# Nanobody design review: UPF0235 protein Hhal_0948

The target is UPF0235 protein Hhal_0948 from Halorhodospira.

Target sequence: MPWITPDPEQDAWLVHVRVTPRAKRESLDVEGERLRVRLNTPPVDGKANTALRKLLARQFGVAKSAVSLLRGERSRDKTVRITAPKQWPAGLPHPGEPPAP

Starting nanobody, numbered sequentially along the chain: DVQLVESGGGLVQPGGSLRLSCAASGRTSSLGAMGWFRQAPGKEREFIGAIYIFSGSAYYAVSEKGRFTISRDNSKNTLYLQMNSLRPEDTAVYYCAAKESPTVTRRAERYDYWGQGTLVTVSS

All structures here are computed, so every effect on binding is a prediction rather than a measurement.

## 1. S101A

S101A, in CDR3, is predicted to bind worse than the starting design. Binder Ser101 rests against target Ala84 and hydrogen-bonds to the backbone of Pro85 in the same loop. Alanine keeps the Ala84 contact but has no hydroxyl for the hydrogen bond, which probably accounts for the loss. Ser101 stays.

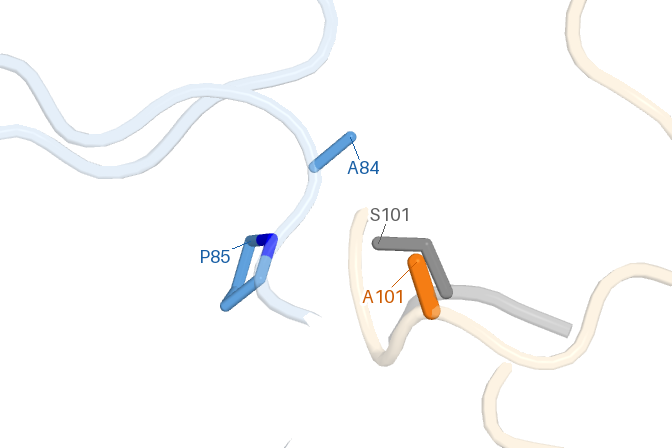
S101A beside target Ala84 and Pro85, with the old side chain gray, the new one orange and target residues blue. Each close-up shows one of several predicted models, with close polar atoms joined by dashes; the discussion ignores those that don't recur across predictions.

## 2. S55W+V104I+T105M

With S55W in CDR2 and V104I+T105M in CDR3, predicted binding is greatly reduced. Binder Ser55 and Val104 only graze the target, while Thr105 hydrogen-bonds to the backbone of target Pro8 and lies against Asp11. The variant cannot be placed reliably on the target. Added bulk or the missing threonine hydroxyl could be responsible, but the mutations are not separated, and none is kept.

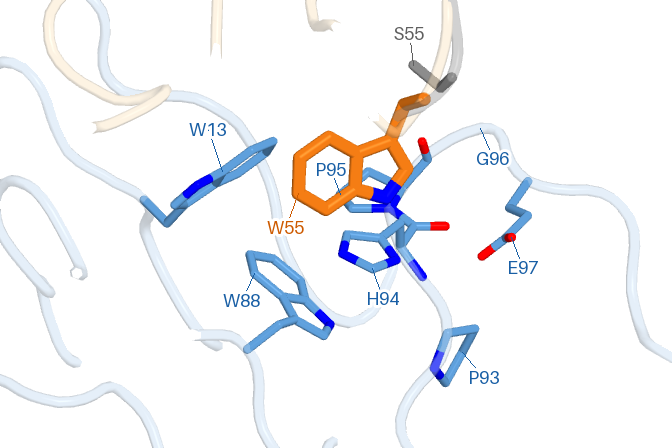
S55W, overlaid on the earlier design's pose, near target Trp13, Trp88 and Pro93 through Glu97.

## 3. T103F

The CDR3 mutation T103F is predicted to be beneficial. Binder Thr103 hydrogen-bonds to target Asp11 and contacts Asp11, Ala12, Trp13 and Pro85. Phenylalanine gives up that bond and reaches a largely hydrophobic target patch of Trp13, Phe60, Pro85, Gln87 and Trp88, where burying the ring plausibly repays the loss.

The nanobody also shifts. Its Phe47 replaces Tyr59 against target Pro8, and its Tyr52 replaces Phe54 against target Pro95 while gaining a hydrogen bond to His94. The salt bridge from binder Lys99 to target Asp11 breaks. T103F is carried forward.

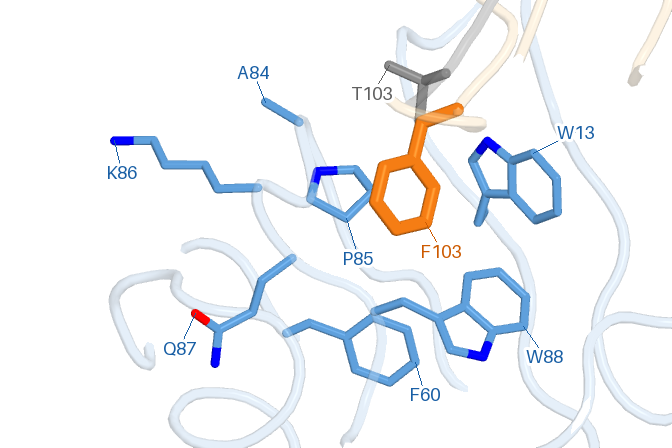
T103F among target Trp13, Phe60 and Ala84 through Trp88.

## 4. F54G

F54G, in CDR2, ranks far lower than the best design so far. The binder's Phe54 ring lies against target loop residues His94 and Glu97, and with glycine there, no dependable binding mode emerges. Removing the side chain takes away that packing and may also make CDR2 more flexible. The mutation is dropped.

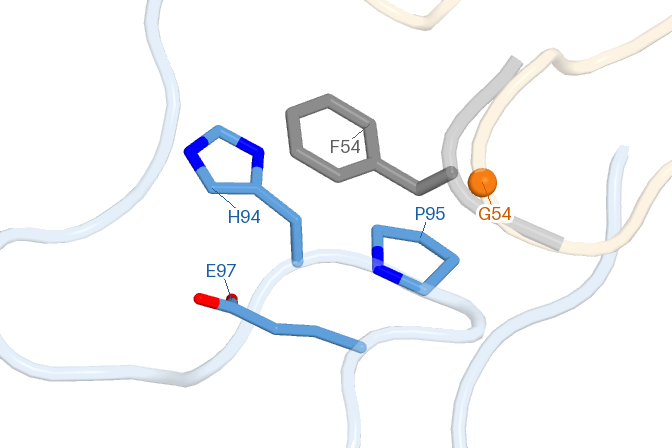
F54G near target His94, Pro95 and Glu97.

## 5. P102L

P102L, in CDR3, is predicted to be strongly deleterious. Binder Pro102 sits against target Trp88 and His94, whereas the placement of the leucine variant is uncertain. In this Phe103 background, the loop may depend on proline's compact shape or restricted backbone. The best design so far still carries only T103F.

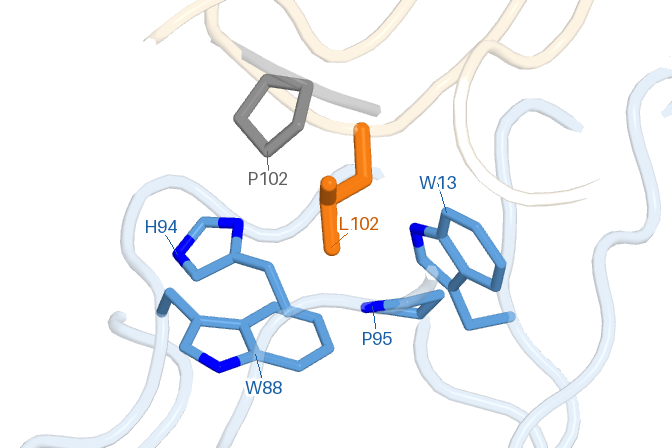
P102L with target Trp13, Trp88, His94 and Pro95.

## 6. T105S

Predicted binding is sharply reduced by T105S in CDR3. Both threonine and serine hydrogen-bond to target Asp11, but only threonine also packs against it. Elsewhere, binder Phe47 leaves target Pro8, binder Phe54 leaves target Glu97, and binder Val62 loses a backbone hydrogen bond to target Glu9. Threonine's methyl group may help seat the loop, with effects across the interface. Thr105 is retained.

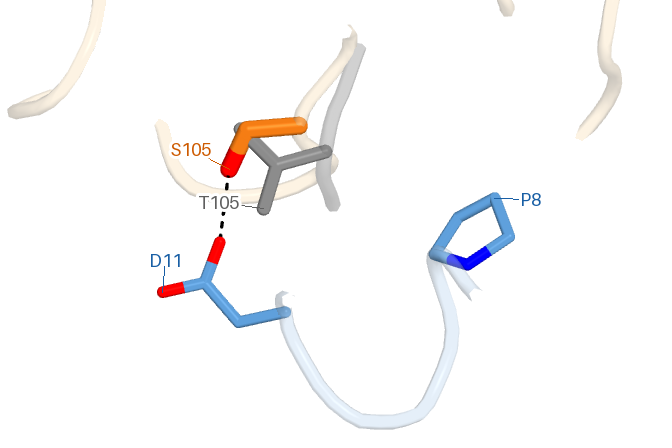
T105S beside target Pro8 and Asp11.

## 7. R106W

The CDR3 variant R106W is predicted to bind far worse. Binder Arg106 meets the target's short helix, contacting Pro8 and Glu9, with a main-chain hydrogen bond to the former and a salt bridge to the latter. Tryptophan yields no trustworthy model of the complex. It cannot pair with the negative charge, and its rigid rings may fit poorly here. It is not kept.

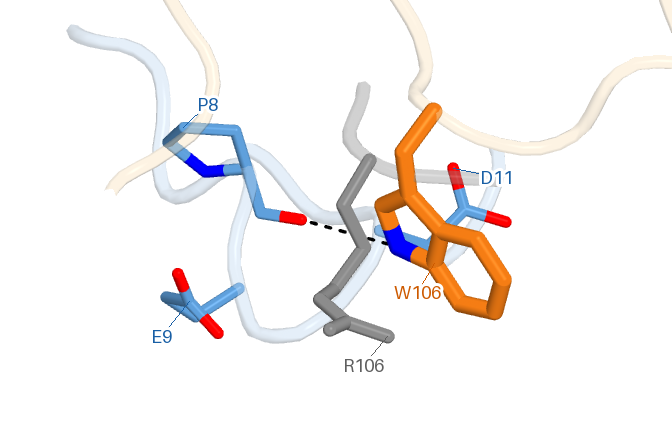
R106W near target Pro8, Glu9 and Asp11.

## 8. R106Y

R106Y, at the same CDR3 position, ranks lower than the best design so far. Tyrosine preserves the main-chain hydrogen bond to target Pro8 and the packing against Pro8 and Glu9, but loses the salt bridge. Together with R106W, this suggests that the positive charge contributes something aromatic packing does not replace. Arg106 stays.

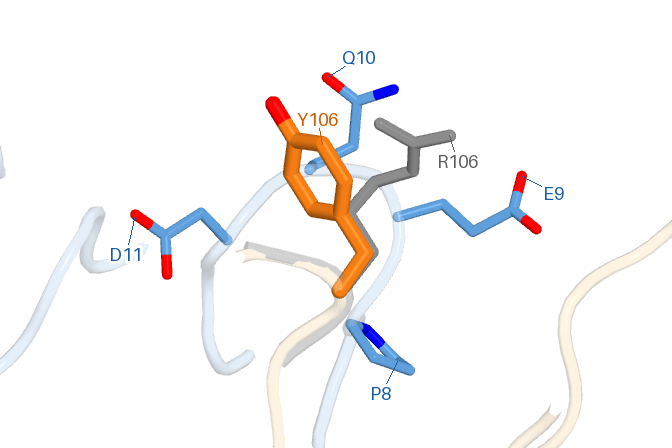
R106Y alongside target Pro8, Glu9, Gln10 and Asp11.

## 9. F54H

With F54H in CDR2, predicted binding is improved. Histidine keeps phenylalanine's contacts with target His94 and Glu97 and adds a hydrogen bond to Glu97. Binder Tyr52 also gains packing against His94. Given the glycine result, this polar part of the target appears to favor a ring, especially one that can hydrogen-bond. The best design so far becomes F54H+T103F.

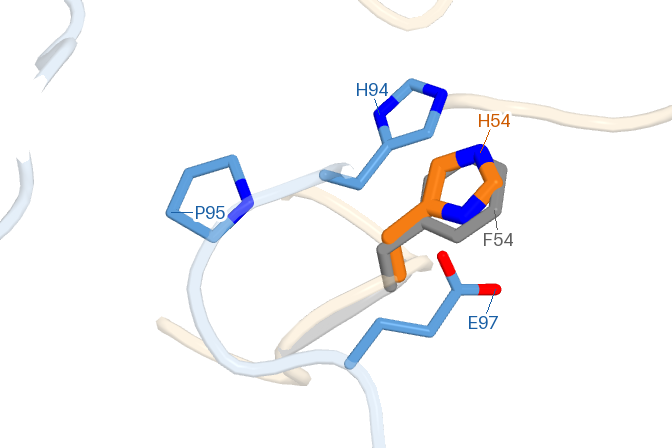
F54H with target His94, Pro95 and Glu97.

## 10. V104I+T105S+R106V

The CDR3 combination V104I+T105S+R106V is predicted to be highly deleterious. Binder Val104 contacts target Pro6 and Trp13 and makes a backbone hydrogen bond to Trp13, whereas isoleucine only brushes Trp13. Ser105 keeps the hydrogen bond to target Asp11 without the packing. Val106 touches target Pro8 but loses the main-chain bond and both interactions with Glu9.

The nanobody moves, pulling its Phe47 off target Pro8 and its Tyr52 off target His94. The result agrees with the earlier losses at positions 105 and 106, although each mutation's share is unknown. All are discarded.

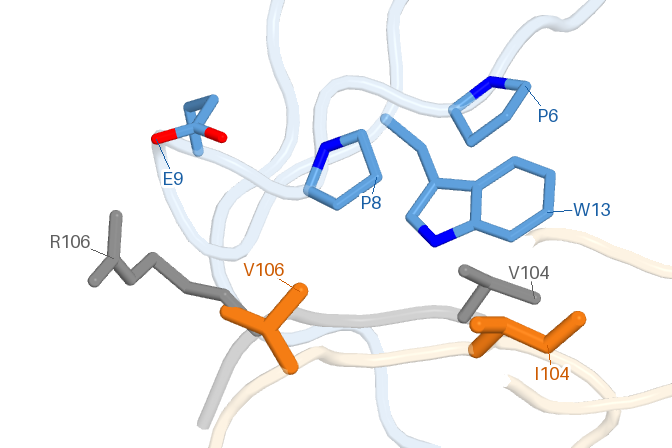
V104I and R106V near target Pro6, Pro8, Glu9 and Trp13.

## 11. P102L+V104I+T105S

P102L+V104I+T105S, all in CDR3, ranks far lower. In the best design so far, binder Pro102 contacts target His94, Val104 engages target Pro6 and Trp13, and Thr105 holds target Asp11. The variant's position is too uncertain to assign new contacts. P102L and T105S are each predicted to be deleterious alone alongside Phe103, so either could contribute. The set is not carried forward.

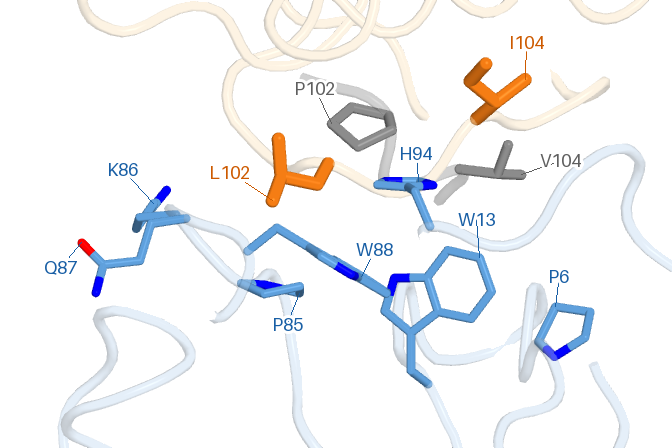
P102L and V104I with target Pro6, Trp13, Pro85 through Trp88, and His94.

## 12. P102L+F103S+V104I

P102L+F103S+V104I, also in CDR3, is predicted to bind better. Binder Leu102 takes over much of the patch that Phe103 covered, lying against target Pro85, Gln87 and Trp88, while its backbone hydrogen-bonds to Trp13 and to the Pro85 backbone. Ser103 still touches target Trp13 and hydrogen-bonds to both the side chain and backbone of Asp11. Ile104 loses valine's hold on target Pro6 and Trp13 and makes only glancing contacts.

As the nanobody repositions, its Lys99 regains the salt bridge to target Asp11, its Tyr59 moves from target Pro6 back to Pro8, and its Ser55 hydrogen-bonds to the target Pro95 backbone. Binder Phe47 and Val62 lose their contacts with target Pro8 and Glu9, respectively.

Leu102 and Phe103 may compete for one patch, which would explain the earlier P102L results. No variant isolates the source of the gain, however, and all three mutations join F54H in the best design so far.

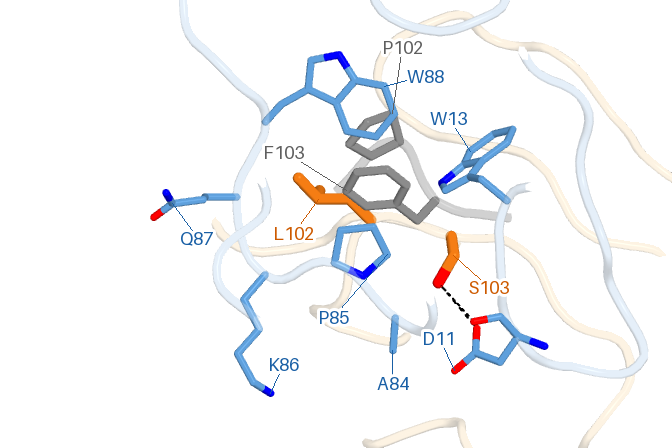
F103S and P102L among target Asp11, Trp13 and Ala84 through Trp88.

## 13. K99R

Predicted binding is greatly reduced by K99R in CDR3. Lysine and arginine both form a salt bridge with target Asp11, so the contacts do not explain the result. The broader guanidinium group might be harder to accommodate at the base of the loop. Lys99 is retained.

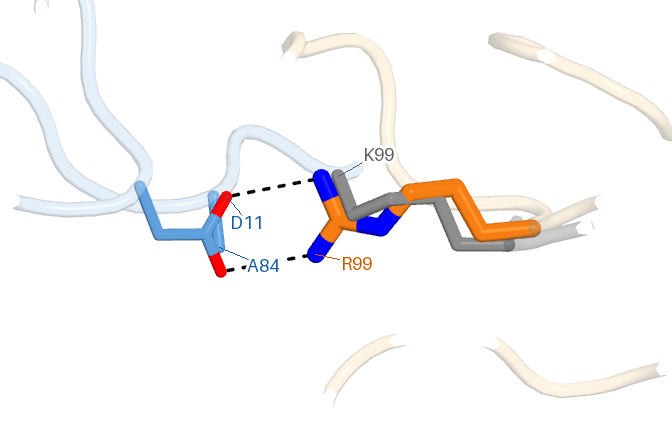
K99R near target Asp11 and Ala84.

## 14. Y52L+S103N+T105K

Combining Y52L in CDR2 with S103N+T105K in CDR3 is predicted to be strongly deleterious. Binder Tyr52 lies against target Trp13, His94 and Pro95 and hydrogen-bonds to His94. Binder Ser103 and Thr105 hydrogen-bond to target Asp11 and the Pro8 backbone, respectively. No reliable complex is obtained for the variant. Replacing these hydroxyl-bearing residues together probably disturbs both sides of the interface, but no single mutation can be blamed. None is kept.

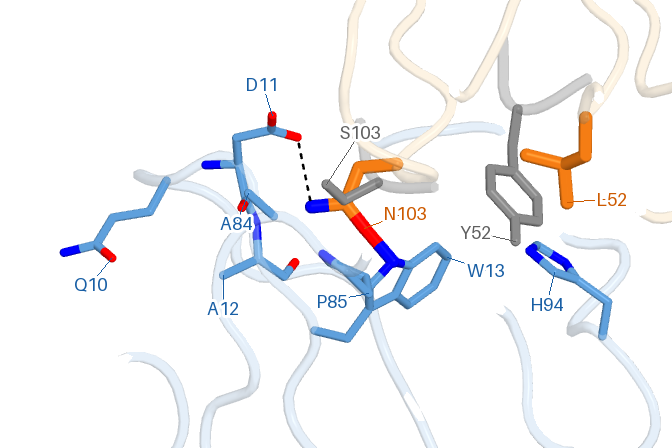
S103N and Y52L with target Gln10 through Trp13, Ala84, Pro85 and His94.

## 15. R107K

R107K, in CDR3, leaves predicted binding essentially unchanged. Binder Arg107 rests against target Glu9, while lysine hydrogen-bonds to that residue's backbone instead. One modest contact seems to substitute for another, with the charge preserved. The best design so far keeps Arg107.

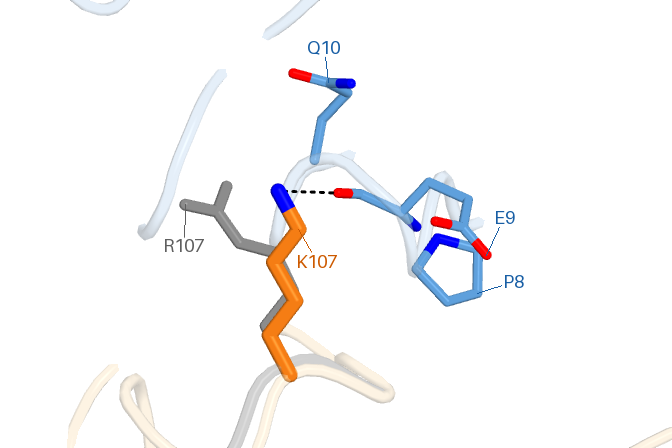
R107K beside target Pro8, Glu9 and Gln10.

## 16. Y52R

The CDR2 variant Y52R is predicted to bind worse. Arginine still reaches target Trp13 but loses tyrosine's packing against His94 and Pro95 and its hydrogen bond to His94. Binder Ser103 also trades its contact with target Trp13 for Ala12. Tyrosine's ring and hydroxyl appear better suited to spanning the target's strand and adjacent loop, and Tyr52 stays.

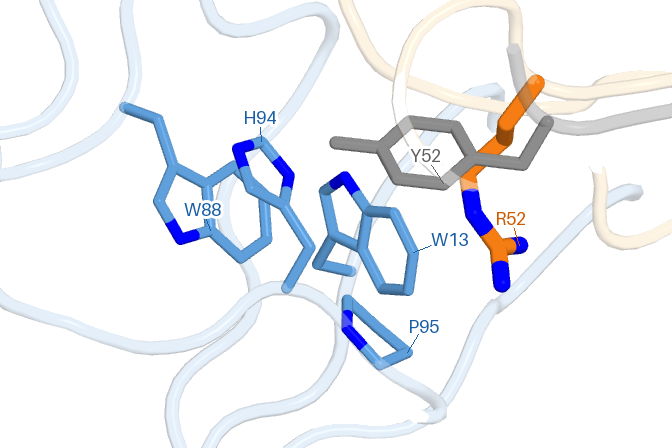
Y52R with target Trp13, Trp88, His94 and Pro95.

## The resulting design and what the target favors

The best design overall is variant 12, which carries F54H+P102L+T103S+V104I relative to the start. It is predicted to bind far better than the starting nanobody, and its interface is modeled with confidence.

Final sequence: DVQLVESGGGLVQPGGSLRLSCAASGRTSSLGAMGWFRQAPGKEREFIGAIYIHSGSAYYAVSEKGRFTISRDNSKNTLYLQMNSLRPEDTAVYYCAAKESLSITRRAERYDYWGQGTLVTVSS

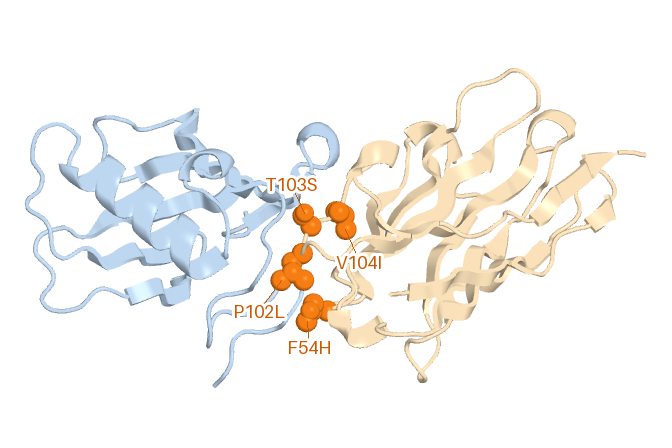
The whole final complex, with the target pale blue, the binder pale orange and side chains that differ from the start as orange spheres.

The predictions favor positive charges and small hydroxyl-bearing side chains along the target's acidic stretch from Pro8 to Asp11. Binder Lys99 and Arg110 pair with target Asp11, and binder Arg106 with Glu9, although Arg110 is never varied. Binder Ser103 and Thr105 add hydrogen bonds, and position 107 accepts arginine or lysine.

The target patch around Pro85 and Trp88 appears to favor one large hydrophobic side chain from CDR3: Phe103 next to Pro102 or, ranking higher, Leu102 accompanied by Ser103 and Ile104. Nearby, serine is preferred to alanine at binder position 101, at least in the starting design. In CDR2, the predictions favor polar rings, with Tyr52 spanning target Trp13, His94 and Pro95, and His54 hydrogen-bonding to the same target loop, at His94 in the final model.

The predictions disfavor removing either CDR2 ring, losing the charge at binder position 106, or combining Leu102 with Phe103. Even the conservative K99R and T105S carry large predicted penalties. Because the nanobody shifts as CDR3 changes, positions 102 to 104 are best judged together, since a mutation that ranks lower alone can belong to a combination that ranks higher.